Side-chain substitutions in a minibinder for acyl carrier protein

The target was acyl carrier protein from Streptomyces: MSQDQIFQTLKEVFVDVVPEVEIDRITLQDSMRDLGANSIDRAEIITETMEQLDIALPMVSFAEARNIGDIVAVLAGEGA

The starting binder was: SEEELKELYEELKERVIKFAKERLKVEEMEEEEKKEALKEIDKLAEILAKEFVEDSVQNPGTPFTDEYVKRIVNLFLQ

The two are predicted to dock like this:
Amino acid sequence: MSQDQIFQTLKEVFVDVVPEVEIDRITLQDSMRDLGANSIDRAEIITETMEQLDIALPMVSFAEARNIGDIVAVLAGEGA
Amino acid sequence: SEEELKELYEELKERVIKFAKERLKVEEMEEEEKKEALKEIDKLAEILAKEFVEDSVQNPGTPFTDEYVKRIVNLFLQ
């Protein structure tokens, strides 16, 4: 599954959880916190994205992620 | 202040540890399994306590209720 497909799904989930954000504003370089997502929002966005993509990773796999690009890379199996 | 944030960090870390122990039922584990689980719980608690402090810095009005803490712990342990 490509990082682009994962990123598109994550953006759709993101605006469902944080509706104040416009989907076209979201970039791989953004942190979820800087876009207005708190820790619960972040966890919900990641878990829902995994569910929609049928990916099963422990949430601690995302602990070192600094931005959305890092999260997408982990989901793709490229971020360790 | 730095002292207030450190106190918040330690409080939330202890609350995460408490909820994670309850969720994983560590008191029902054999000694070796329990030892490994407590190590993982400590790592989780450090991660989440840091995240909560960052939430507090970004939004000073964030209420860290038991439900708030339990919800994210459950998301991490599901």
């Amino acid at each position: 599954m490509s990082q682009d497909q994962i990123f598109q799904t994550l953006k759709e989930v993101f605006v469902d959880v944080v509706p104040e954000v416009e989907i076209d504003r979201i970039t791989l370089q953004d942190s979820m916190r800087d876009l207005g997502a708190n820790s619960i929002d972040r966890a919900e966005i990641i878990t829902e994205t995994m569910e929609q993509l049928d990916i099963a990773l422990p949430m601690v796999s995302f602990a070192e992620a600094r931005n959305i690009g890092d999260i997408v890379a982990v989901l793709a199996g490229e971020g360790a | 202040s730095e002292e207030e944030l450190k106190e918040l960090y330690e409080e939330l870390k202890e609350r995460v540890i408490k909820f994670a122990k309850e969720r994983l039922k560590v008191e029902e584990m054999e000694e070796e399994e329990k030892k490994e689980a407590l190590k993982e719980i400590d790592k989780l608690a450090e991660i989440l306590a840091k995240e909560f402090v960052e939430d507090s810095v970004q939004n000073p009005g964030t209420p860290f209720t038991d439900e708030y803490v339990k919800r994210i712990v459950n998301l991490f342990l599901q």

All structures and binding outcomes described here were predicted by computation, and none was measured in an experiment.

The first design carried Q58E in binder helix 2, where Gln58 rested against target Arg33. Its predicted affinity was lower than that of the parent, the best binder so far. No reliable pose emerged, leaving it unclear why an acid fared poorly beside an arginine.

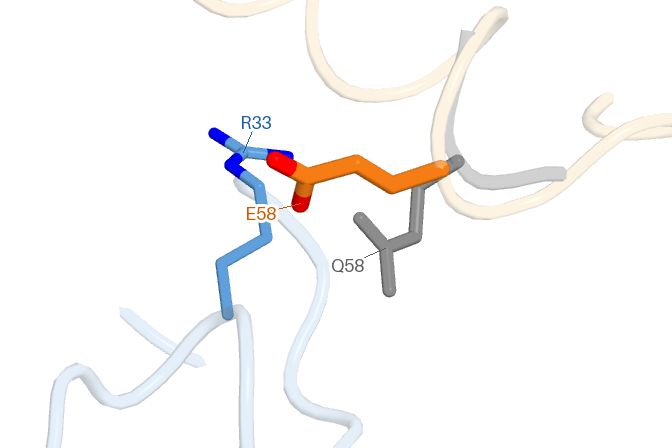
Q58E overlaid on the parent's pose near Arg33, with the old side chain gray, the new one orange and target residues blue. Only one of the repeated predictions is pictured each time, with dashes for its possible hydrogen bonds; the text goes by what most predictions agree on, which may be fewer bonds.

R71H altered helix 3, where Arg71 lay against target Ile40 and formed a salt bridge with target Glu44. With it in place, the binder was predicted to underperform the parent by a wide margin. Its position was uncertain, but histidine, shorter and mostly uncharged, probably could not maintain the bridge.

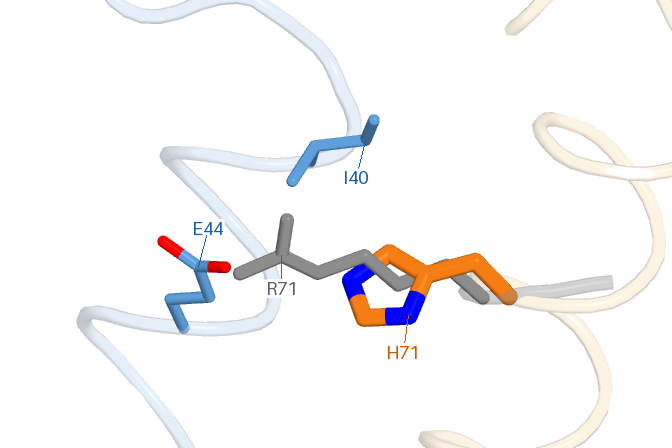
R71H beside target Ile40 and Glu44.

F76W replaced a helix 3 phenylalanine that touched target Met59. Modelled engagement with the target was greatly enhanced, and this design became the parent. Trp76 reached target Val60 as well as Met59, suggesting that the larger ring covered more of this hydrophobic patch. Elsewhere, binder Gln58 gained a hydrogen bond to target Arg33, while binder Glu51 lost its bridge to that arginine and a hydrogen bond to target Ser39.

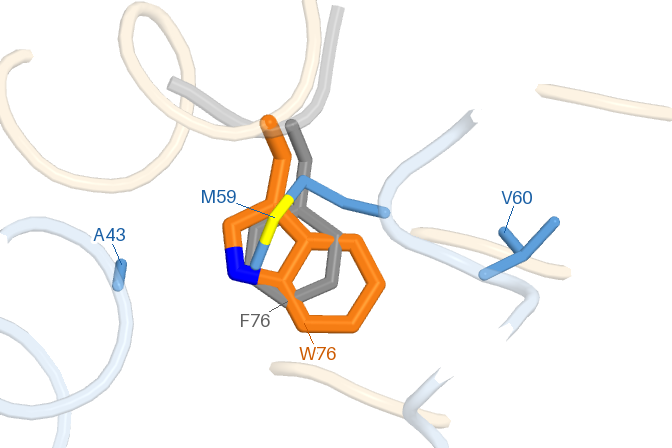
F76W with target Ala43, Met59 and Val60.

D55L+Q58W changed two helix 2 residues. Asp55 had formed a salt bridge with target Arg33, touched target Asn38 and hydrogen-bonded to the backbone and side chain of target Ser39; Gln58 had hydrogen-bonded to the same arginine. The prediction flagged a large loss of affinity and gave no dependable pose. Hydrophobic replacements probably left these polar partners unsatisfied, although the two effects could not be separated.

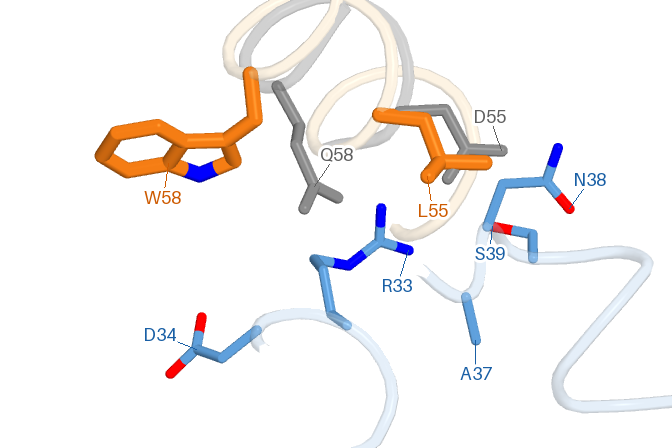
D55L+Q58W overlaid on the parent's pose near target Arg33, Asn38 and Ser39.

D55P changed only the aspartate that linked target Arg33 and Ser39. Computed binding came out far weaker than for the parent, with no settled placement. Proline lacks the carboxylate and may also have distorted helix 2.

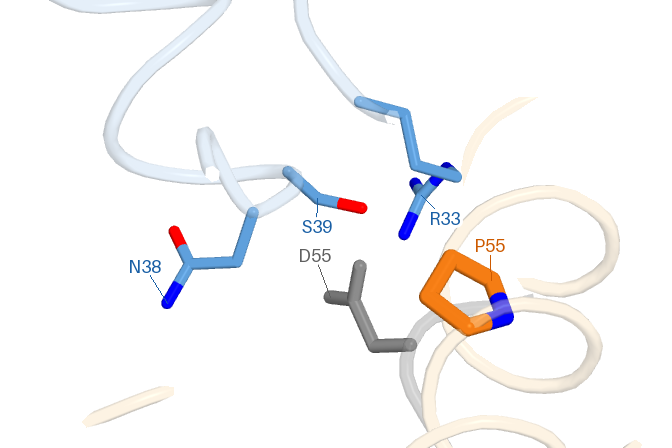
D55P overlaid on the parent's pose beside target Arg33, Asn38 and Ser39.

E54N+Q58S shortened two helix 2 residues that held target Arg33, Glu54 by a salt bridge and Gln58 by hydrogen bonds. Predicted affinity was much lower than the parent's. Both new residues merely touched the arginine, although binder Glu51 regained its bonds to target Arg33 and Ser39. Losing the charge at position 54 may have mattered, but that substitution was never tested alone.

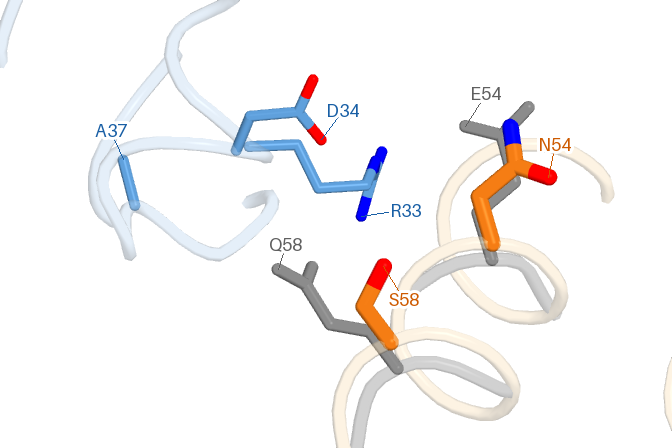
E54N+Q58S near target Arg33, Asp34 and Ala37.

D55I put isoleucine in place of the aspartate bonded to target Arg33 and Ser39. This binder was predicted to fall far short of the parent and could not be placed reliably. As with leucine and proline, the likely cost was the loss of a charged hydrogen-bond acceptor.

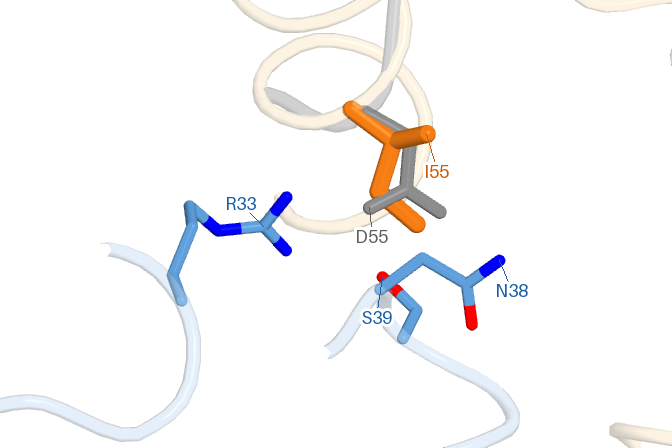
D55I overlaid on the parent's pose with target Arg33, Asn38 and Ser39.

Q58N+I72V trimmed a carbon from both Gln58, which hydrogen-bonded to target Arg33, and Ile72, which sat in helix 3 against target Ser39 and Ile40. Engagement was predicted to improve, and both substitutions were carried forward. Val72 kept the same neighbors, while Asn58 touched the arginine without hydrogen bonds.

Target Ser39 now met binder Phe52 and formed a backbone hydrogen bond with binder Tyr68, giving up backbone-mediated bonds with binder Glu51 and Asp55. Asp55 also gained a salt bridge to target Arg42. The smaller side chains may have let the helices settle differently, though neither could be credited alone.

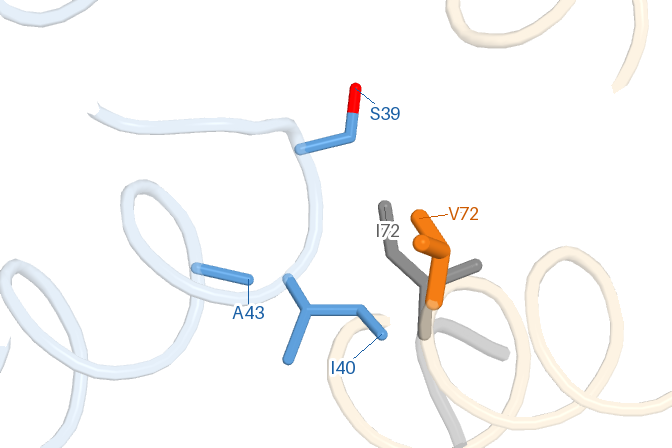
I72V with target Ser39, Ile40 and Ala43.

R71L+L75R exchanged two helix 3 residues: Arg71, paired with target Glu44, and Leu75, nestled against target Ile40, Ala43 and Glu44. The calculation pointed to a large affinity loss and yielded no trustworthy pose. Moving the charge one helical turn plausibly both broke the salt bridge and spoiled hydrophobic packing.

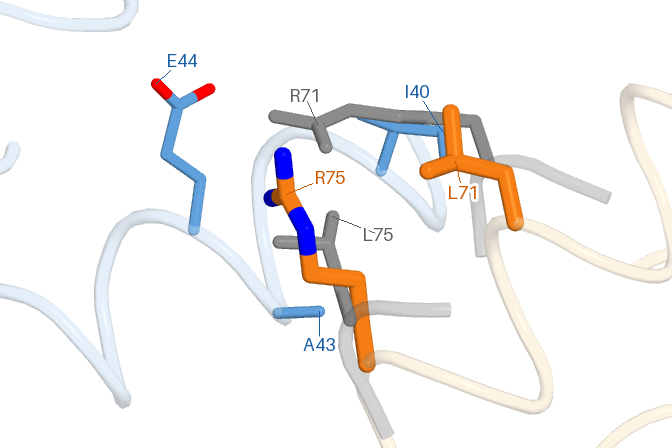
R71L+L75R beside target Ile40, Ala43 and Glu44.

F52Y+R71M added a hydroxyl to the helix 2 ring touching target Ser39 and replaced the arginine contacting target Ile40 and Glu44. Predicted binding came out much weaker than for the parent, and the pose was unresolved. Methionine cannot form a salt bridge, a shortcoming shared with histidine and leucine here, but the tyrosine may also have contributed.

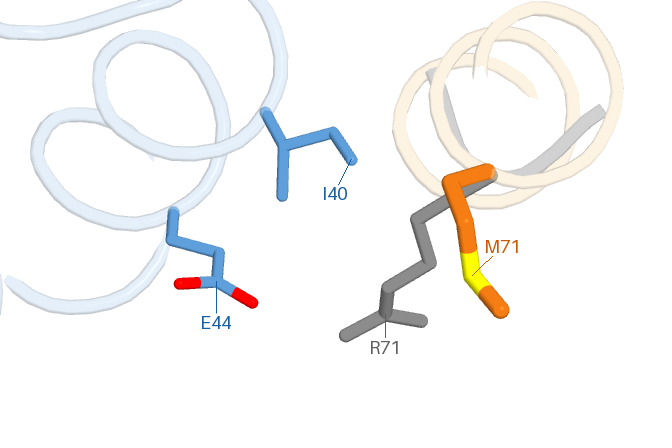
R71M overlaid on the parent's pose near target Ile40 and Glu44.

L75F enlarged the leucine lying on target Ile40, Ala43 and Glu44. Computed affinity was far lower than the parent's. The binder shifted, bringing Phe75 against target Phe62, Ala63 and Ala65. Binder Ile47 lost its contact with that Ala63, and binder Asp55 its bridge to target Arg42. The ring was probably too bulky for the original site.

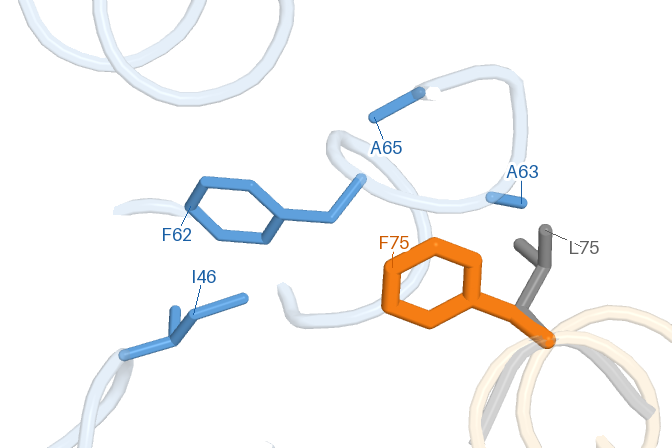
L75F near target Phe62, Ala63 and Ala65, with the parent overlaid on the new pose.

E51Q neutralized the helix 2 glutamate that formed a salt bridge with target Arg42. The resulting binder was predicted to underperform the parent severely, and no convincing complex emerged. Because glutamine is nearly the same size as glutamate, the missing charge was the likely cause.

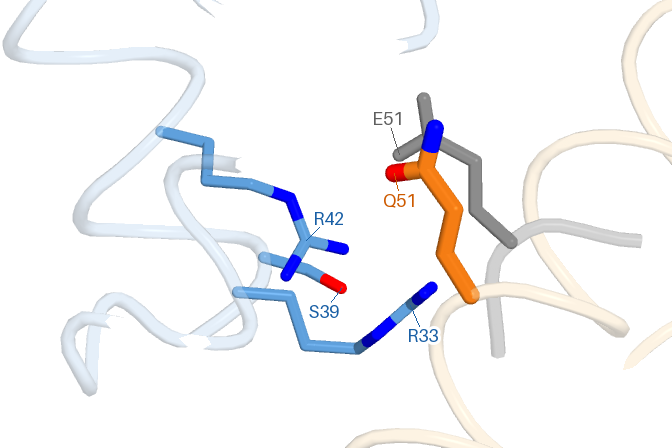
E51Q with target Arg33, Ser39 and Arg42.

N59L changed a residue in the loop after helix 2 that only grazed target Arg33. Predicted engagement was enhanced, and the substitution joined the parent. Leu59 lay against target Arg33, Gly36 and Asn38, and binder Asp55 recovered its hydrogen bond to the backbone of target Ser39. Leucine probably supplied packing against the target loop, which may have steadied the neighboring polar bonds.

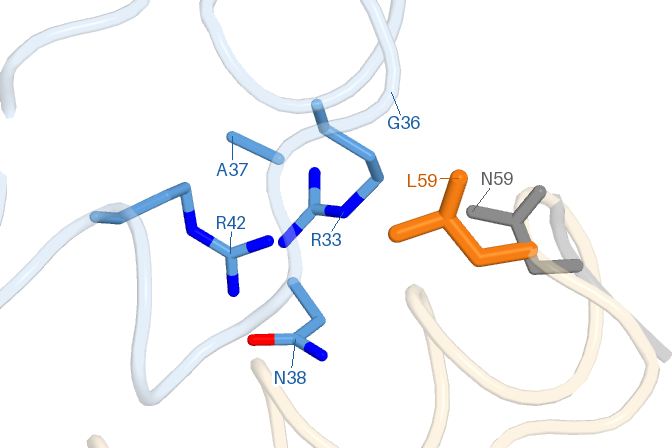
N59L beside target Arg33, Gly36 and Asn38.

F52R replaced the ring resting on target Ser39 with a flexible, positive side chain. The prediction signalled a large drop in affinity. Arg52 found no lasting partner on the target, and binder Tyr68 lost its packing against target Asn38 and Ser39, its hydrogen bond moving from the serine's backbone to its side chain. Phe52 may therefore have helped to position Tyr68.

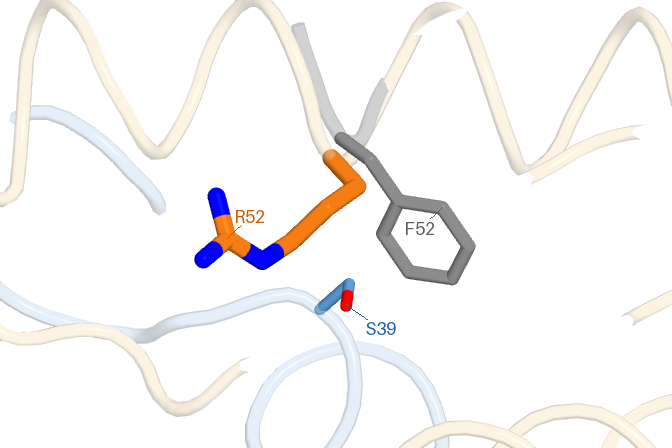
F52R near target Ser39.

V72M lengthened the helix 3 residue facing target Ser39 and Ile40. Modelled binding came out far weaker than for the parent. Met72 kept both neighbors, but binder Ile47 and Phe52 lost contact with target Ala63 and Ser39, respectively, and binder Asp55 lost its bridge to target Arg33. Methionine may have crowded a space that accommodated isoleucine or valine.

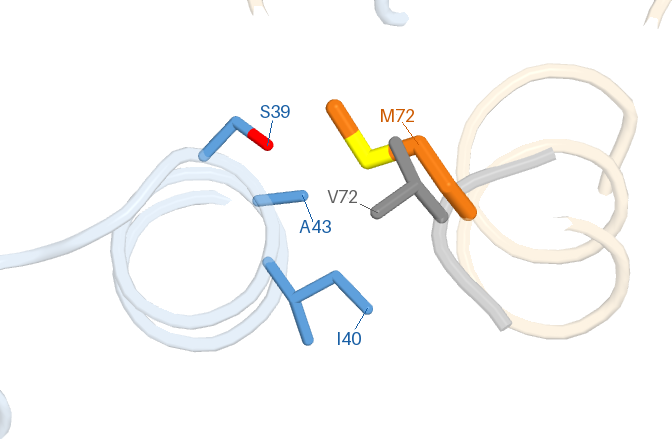
V72M with target Ser39, Ile40 and Ala43.

E51W+D55W replaced both acids paired with target Arg42, of which Asp55 also held target Arg33 and Ser39. Predicted affinity was much lower than the parent's, with no well-defined pose. The result was consistent with the earlier losses on removing either charge, and the added bulk may have compounded them.

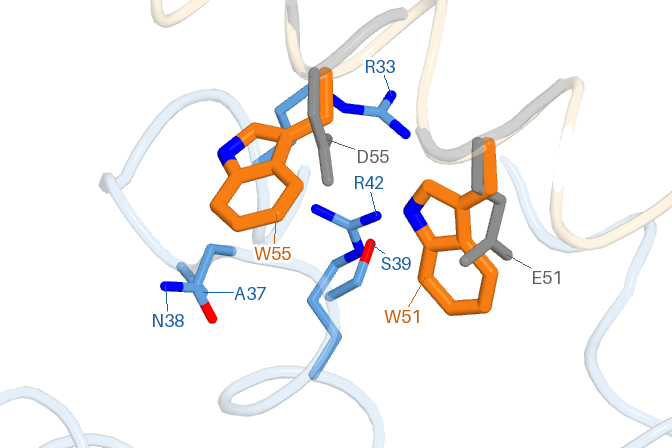
E51W+D55W overlaid on the parent's pose near target Arg33, Ser39 and Arg42.

The best design overall, predicted to bind far better than the starting binder, carried Q58N+N59L+I72V+F76W: SEEELKELYEELKERVIKFAKERLKVEEMEEEEKKEALKEIDKLAEILAKEFVEDSVNLPGTPFTDEYVKRVVNLWLQ

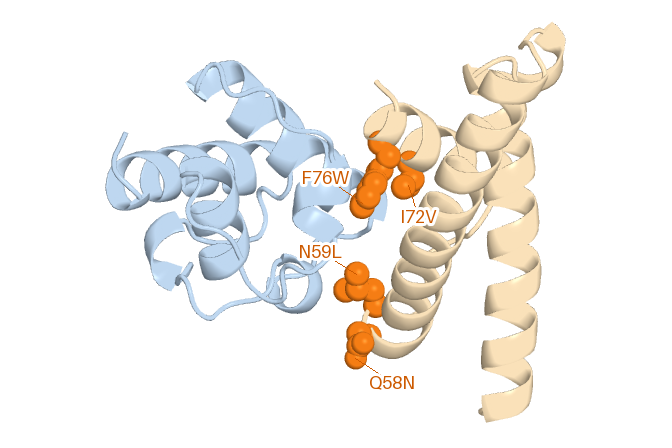
The final complex, with the target pale blue, the binder pale orange and the side chains that differ from the start as orange spheres.

For this target, the predictions favored an acidic face on binder helix 2. Glu51, Glu54 and Asp55 paired with target Arg33 and Arg42, and Asp55 also hydrogen-bonded to target Ser39. Nearby, the preferred binder had Phe52 against that serine, a neutral Asn58, and Leu59 against the target loop. On helix 3, it used Arg71 to pair with target Glu44, Tyr68 and a compact Val72 over target Ser39 and Ile40, Leu75 against target Ala43, and the broad ring of Trp76 over target Met59 and Val60.

The predictions argued against removing the charge at binder positions 51, 55 or 71, or introducing glutamate at 58 or arginine at 52. Extra bulk was favored at position 76, but methionine at 72 and phenylalanine at 75 were best avoided.